Designing a small binder for a CBS domain protein

A valine near the end of a helix, with an alanine beside it, marks this site on a CBS domain-containing protein from the Terrabacteria group. Together they offer a small nonpolar patch, with charged residues nearby. The binder is a helical miniprotein of 66 residues. All structures and outcomes here are computed predictions, and none comes from an experiment.

Target sequence: MKVKEIMSKDVACLTPEDSIEKAAQLMKQYNVGSIPVCSNKMINGIVTDRDIALRSVASGQDSAQTKVRNIMTSNPTVGNPEMDVHDAAEIMSREQIRRLPIVENNSLVGIVSLGDISLEPILSDNAQDALKSISEPTGNQM

Starting binder: GPDDFIFELVEAYEKDDDSWADSLEEALRERNANKNSVAFQVAYDFLKDYIEEDLERELIRRARRQ

Each trial makes substitutions in the binder and is compared with the reference, the best design so far, which changes only when a variant outranks it.

Binder Arg31, in helix 2, rests against target Ala58 and hydrogen bonds to its backbone. What happens on changing arginine 31 to valine?

Result: The variant ranks lower, and the model cannot place it reliably. Valine's side chain cannot donate a hydrogen bond, which probably costs the binder an anchor.

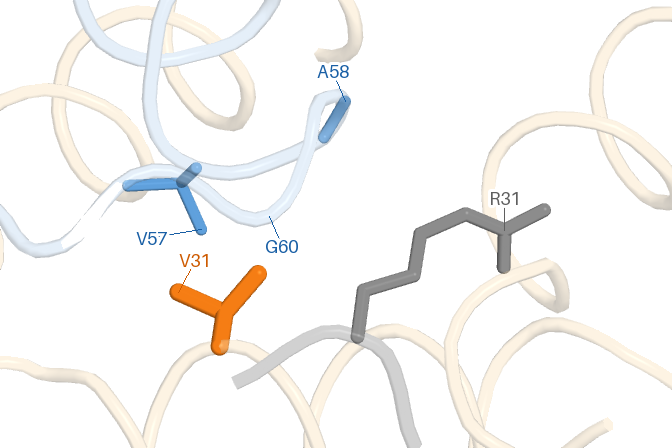
Arginine 31 to valine, overlaid on the earlier pose near target Val57, Ala58 and Gly60, with the old side chain gray, the new one orange and target residues blue. Dashes in these pictures mark polar contacts in a single prediction; the discussion ignores those that don't recur across predictions.

Binder Tyr50, in helix 3, only grazes target Arg50. How does tyrosine 50 to aspartate fare?

Result: The calculation disfavors it. Despite its opposite charge, aspartate makes no lasting contact with the arginine, and binder Phe5 and Ile6 lose their hold on target Ala58 and Leu54. The ring may help support the neighboring packing.

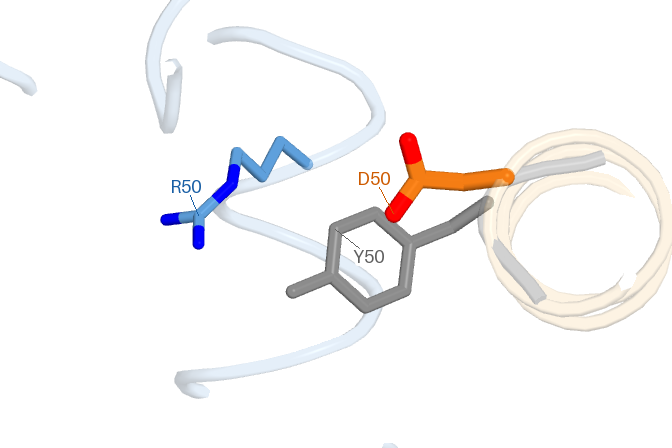
Tyrosine 50 to aspartate, beside target Arg50.

Binder Phe5, in helix 1, lies against target Ala58, loop residue Ser37 brushes target Glu21 and Ser63, and the backbone of Ala39, in helix 3, hydrogen bonds to Glu21. What follows from phenylalanine 5 to asparagine, serine 37 to asparagine and alanine 39 to tyrosine?

Result: This design is less likely to bind, by the model, and has no dependable pose. Lost nonpolar contact at 5 or crowding at 39 could be responsible.

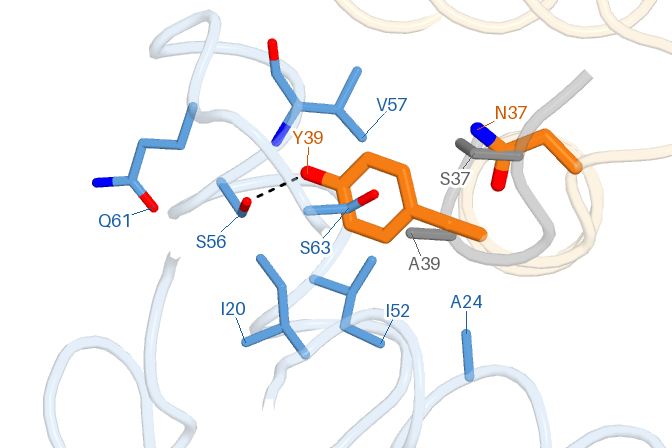
Alanine 39 to tyrosine and serine 37 to asparagine, near target Ile20, Ala24, Val57 and Ser63.

In binder helix 3, Ala43 sits against target Ala53 and Val57, and Leu47 against Ala53, while Leu28 in helix 2 skims Val57. What about leucine 28 to isoleucine, alanine 43 to glycine and leucine 47 to valine?

Result: The set ranks far lower, with its placement uncertain. Shrinking two side chains may leave a gap over target Ala53, and glycine tends to loosen helices.

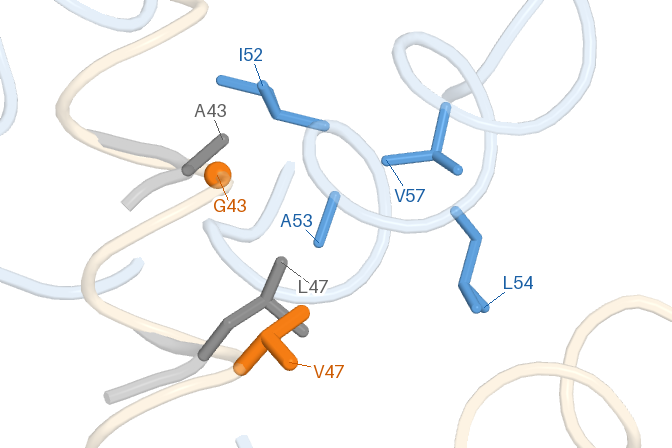
Alanine 43 to glycine and leucine 47 to valine, facing target Ala53 and Val57.

Binder Val38 begins helix 3, touching target Glu21, Ala24, Gln25 and Lys28, with a backbone hydrogen bond to Glu21. Binder Arg31 holds target Ala58, and loop residue Glu53 grazes target Ser135. How do arginine 31 to isoleucine, valine 38 to asparagine and glutamate 53 to alanine fare?

Result: They are predicted to impair binding severely, and no reliable pose emerges. Losing the arginine again is a plausible contributor, as is putting a polar group against target Ala24.

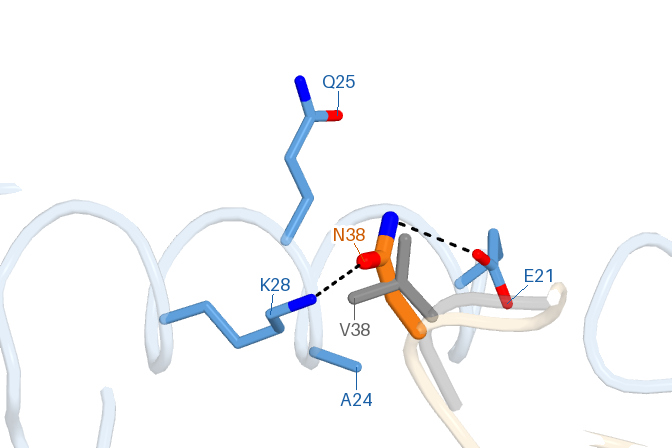
Valine 38 to asparagine, near target Glu21, Ala24, Gln25 and Lys28.

Binder Val38 meets the target's Glu21 to Lys28 stretch through both side chain and backbone. What does valine 38 to proline do alone?

Result: The ranking is essentially unchanged. Proline keeps contact with target Ala24 and Gln25 but has no backbone hydrogen to offer Glu21. Binder Ser37 now bonds to Glu21 and Val42 reaches target Met27, which may compensate. The reference stays.

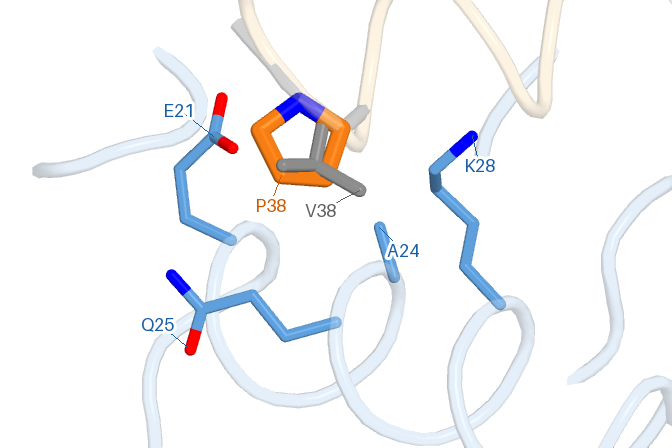
Valine 38 to proline, near target Glu21, Ala24, Gln25 and Lys28.

Binder loop residue Asn32 leans on target Val57, Phe40 in helix 3 brushes it, and Val38 and Ala39 bond to target Glu21. What comes of asparagine 32 to leucine, valine 38 to tryptophan, alanine 39 to methionine and phenylalanine 40 to serine?

Result: The calculation strongly disfavors them and finds no convincing placement. The start of helix 3 may lack room for such bulk, and losing Phe40 could weaken the binder's own core.

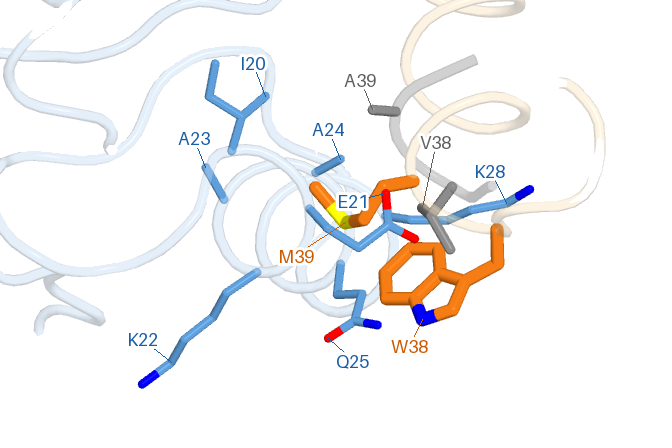
Valine 38 to tryptophan and alanine 39 to methionine, overlaid on the earlier pose near target Glu21, Ala24 and Gln25.

Binder Glu53 makes only glancing contact with target Ser135. Does glutamate 53 to methionine matter?

Result: The design ranks about level with the reference, which is retained. Methionine finds no stable partner, though binder Leu28 now touches target Ala58. The glutamate appears dispensable.

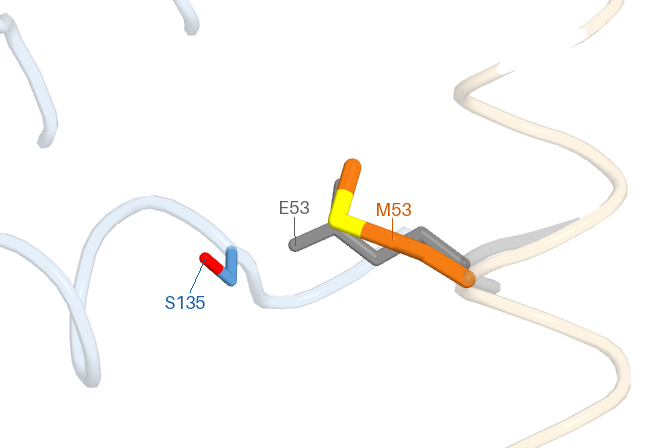
Glutamate 53 to methionine, near target Ser135.

Binder Asn32 rests on target Val57, while Leu55 and Leu59, in helix 4, make no regular target contact. What about asparagine 32 to glycine, leucine 55 to valine and leucine 59 to arginine?

Result: The model favors this design, and it becomes the reference. None of the new residues holds the target steadily, but binder Arg31 gains a backbone-to-backbone hydrogen bond with target Gly60. Glycine may let the loop bend to allow this, although its share cannot be separated from the others.

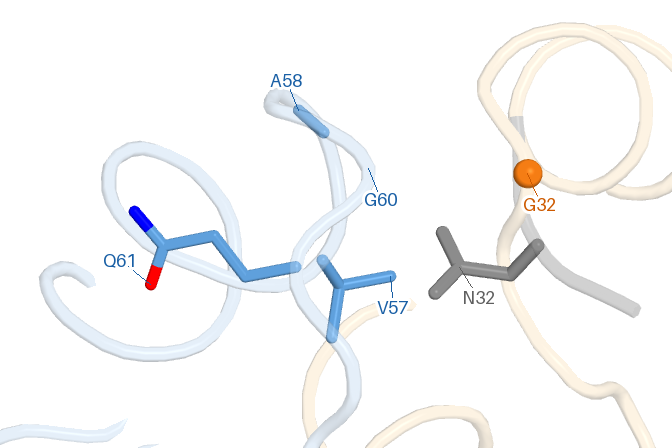
Asparagine 32 to glycine, near target Val57, Ala58 and Gly60.

Binder Phe5 covers target Ala58, Ala39 bonds to Glu21, Ala43 meets Ala53 and Val57, and Glu53 now has no steady partner. How do phenylalanine 5 to serine, alanine 39 to methionine, alanine 43 to proline and glutamate 53 to leucine compare?

Result: They rank much lower, without a trustworthy pose. Proline within helix 3 probably distorts it, and serine gives up the ring over target Ala58.

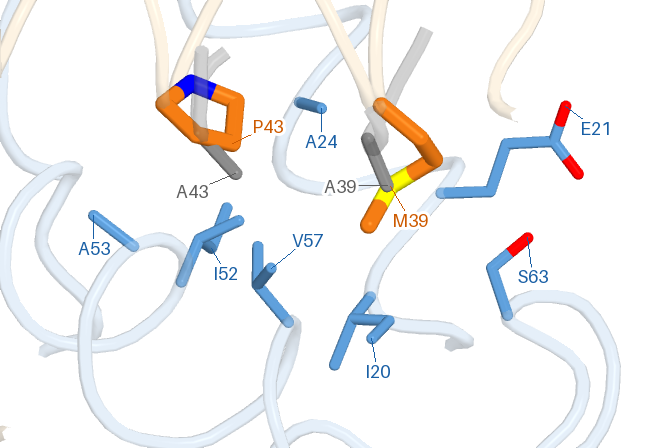
Alanine 39 to methionine and alanine 43 to proline, near target Glu21, Ala53 and Val57.

Binder Phe46, in helix 3, lies across target Asp49, Arg50 and Ala53, while Ala39, Ala43 and Glu53 sit as just described. What follows from alanine 39 to leucine, alanine 43 to proline, phenylalanine 46 to leucine and glutamate 53 to aspartate?

Result: Binding is far less likely, by the model, and the pose is unresolved. Proline at 43 is again a suspect, alongside added bulk at 39 and the lost ring at 46.

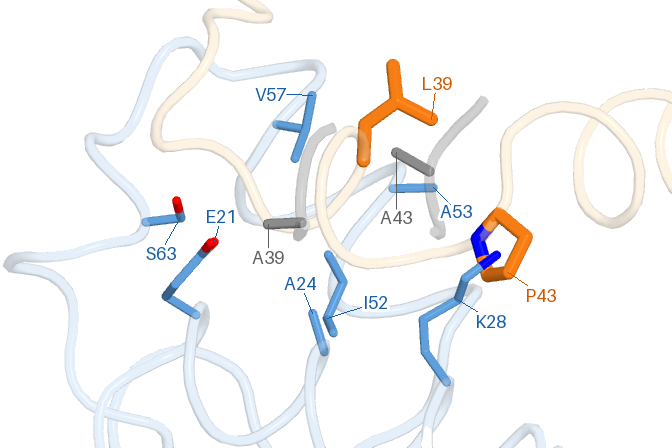
Alanine 39 to leucine and alanine 43 to proline, overlaid on the earlier pose near target Glu21, Ala53 and Val57.

Binder Phe46 covers target Asp49, Arg50 and Ala53, Tyr50 skims target Arg50 and Met142, and Ser37 brushes Glu21 and Ser63. What about serine 37 to threonine, phenylalanine 46 to aspartate and tyrosine 50 to aspartate?

Result: The combination is heavily disfavored and cannot be placed with confidence. Aspartates might attract the target's arginine, but they remove broad packing surfaces and bring negative charge near target Asp49.

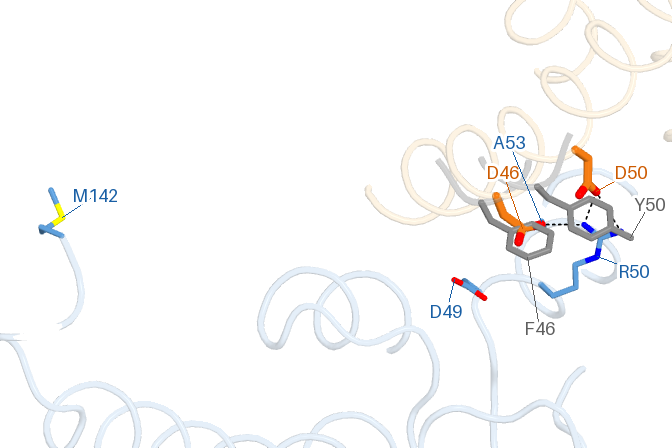
Phenylalanine 46 to aspartate and tyrosine 50 to aspartate, near target Asp49, Arg50, Ala53 and Met142.

In this reference, binder Arg31 bonds to target Gly60 as well as Ala58. How does arginine 31 to valine fare in that setting?

Result: It ranks lower. Valine still touches target Ala58, but the hydrogen bonds are gone, suggesting that nonpolar contact alone is not enough here.

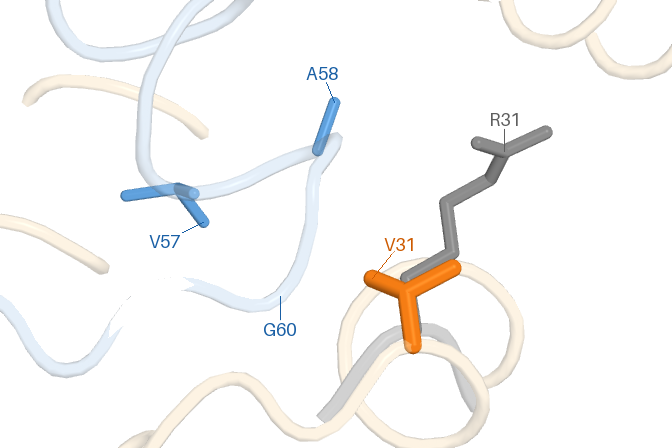
Arginine 31 to valine, near target Val57, Ala58 and Gly60.

Binder Ala43 fits against target Ala53 and Val57, while Ala33 in the loop, Gln41 in helix 3 and Arg61 in helix 4 lightly touch target Val57, Lys28 and Pro137, respectively. What comes of alanine 33 to valine, glutamine 41 to leucine, alanine 43 to glutamate and arginine 61 to methionine?

Result: The model predicts greatly impaired binding and gives no firm pose. A likely cause is glutamate forcing size and charge into a snug nonpolar spot.

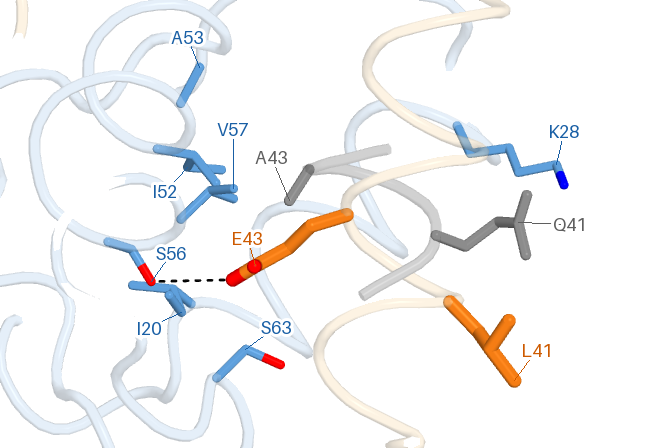
Alanine 43 to glutamate and glutamine 41 to leucine, near target Lys28, Ala53 and Val57.

Binder Pro2, in helix 1, has no lasting target contact, Ala33 grazes target Val57, and Val38 and Ala39 bond to target Glu21. How do proline 2 to alanine, alanine 33 to leucine, valine 38 to proline and alanine 39 to threonine compare?

Result: The calculation favors them, and all are carried forward. Ala2 touches target Ala58 and Ser59 and forms a backbone hydrogen bond with Ala58, which proline could not donate. Leu33 settles on target Val57, Pro38 on Ala24 and Gln25, and Thr39 on Ser63. Binder Arg31 gains a bond to the Val57 backbone, giving up its Gly60 bond and Ala58 packing, while Gln41 and Val42 reach target Lys28 and Met27. Proline 38 was neutral alone earlier, so the gain probably involves the other substitutions.

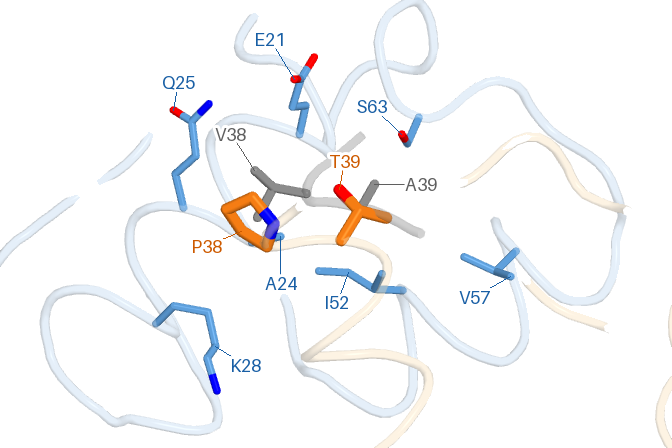
Valine 38 to proline and alanine 39 to threonine, near target Glu21, Ala24, Gln25 and Ser63.

Binder Glu53 now just brushes target Pro137. What does glutamate 53 to serine do?

Result: It is predicted to improve binding and joins the reference. Serine has no steady target contact, but binder Ile6 now packs against target Leu54 and Ala58. Methionine here was neutral in an earlier design, so removing charge may not be the whole story, and the contacts leave the cause unclear.

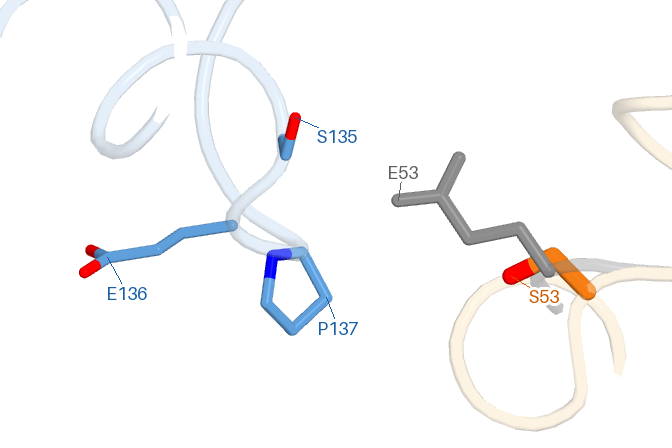
Glutamate 53 to serine, near target Ser135, Glu136 and Pro137.

Binder Phe5 covers target Ala58, Arg31 bonds to the Val57 and Ala58 backbone, Phe46 spans Asp49, Arg50, Ala53 and Leu54, and Arg59 grazes Thr138. What about phenylalanine 5 to tyrosine, arginine 31 to asparagine, phenylalanine 46 to serine and arginine 59 to asparagine?

Result: The design ranks far lower. Tyr5 moves to target Val57, Asn31 bonds to the Ser56 and Gly60 backbone, Ser46 touches Asp49 and bonds to Arg50, and Asn59 finds no partner. Binder Ala2 and Ile6 lose target Ala58. The new hydrogen bonds apparently cannot repay the lost packing.

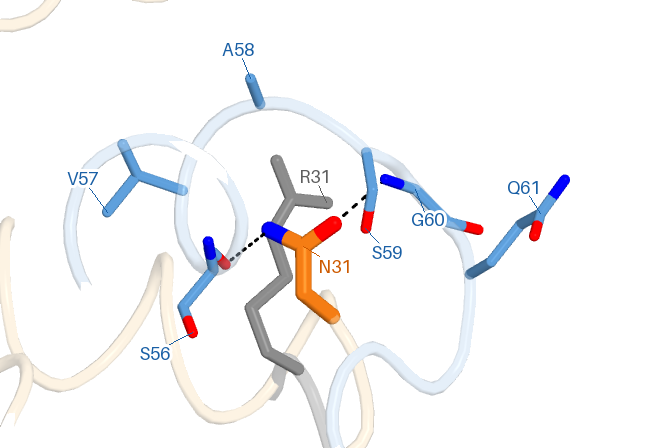
Arginine 31 to asparagine, near target Ser56, Val57, Ala58 and Gly60.

Binder Phe5 rests its ring on target Ala58. What does phenylalanine 5 to glutamine do alone?

Result: It is strongly disfavored by the calculation. Glutamine scarcely reaches target Leu54 and Ala58, and the pose shifts. Binder Ala2 loses target Ser59, while Ile6 and Arg31 lose their Ala58 contacts. The ring seems to brace this whole corner of the interface.

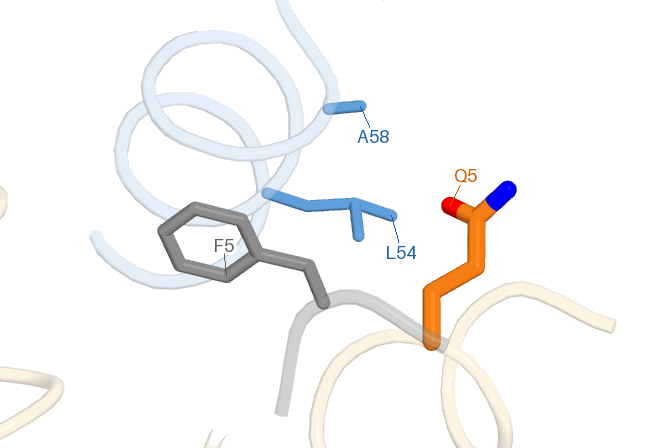
Phenylalanine 5 to glutamine, with the old binder overlaid on the new pose near target Leu54 and Ala58.

The best design is the one that gained serine 53. It also carries Ala2, Gly32, Leu33, Pro38, Thr39, Val55 and Arg59, ranks far above the start, and has a confidently predicted interface.

Final binder: GADDFIFELVEAYEKDDDSWADSLEEALRERGLNKNSPTFQVAYDFLKDYIESDVERERIRRARRQ

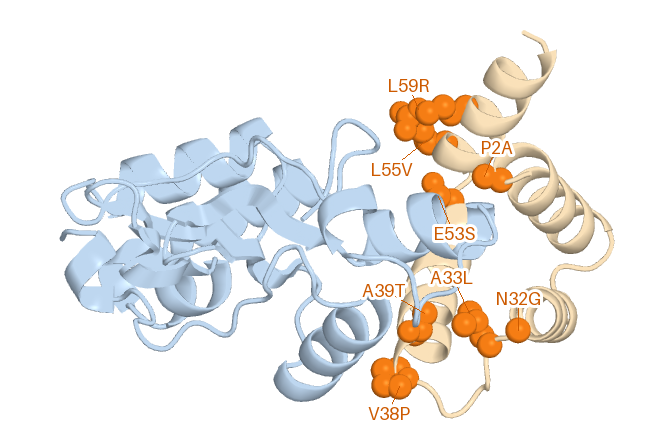
The final complex, with the target pale blue, the binder pale orange and side chains that differ from the start as orange spheres.

The predictions favor nonpolar cover over target Ala53, Leu54, Val57 and Ala58. Binder Phe5 and Tyr50 provide rings whose individual replacement with polar side chains is disfavored, and Arg31 reaches the target backbone with hydrogen bonds that valine cannot make. Ala2, Ile6, Leu33, Phe46 and Leu47 complete the cover, with a small, helix-friendly alanine at 43, though the evidence for these comes from contacts and grouped substitutions.

Toward target Ala24 and Lys28, the favored design uses compact residues at binder positions 38, 39 and 42, and a salt bridge from binder Asp45 to Lys28. Away from the main contacts, it has serine at 53 and glycine at 32. The predictions argue against exchanging the interface rings for polar groups or removing Arg31 and, less certainly, against bulk at 38 and 39 or glycine, proline or charge at 43.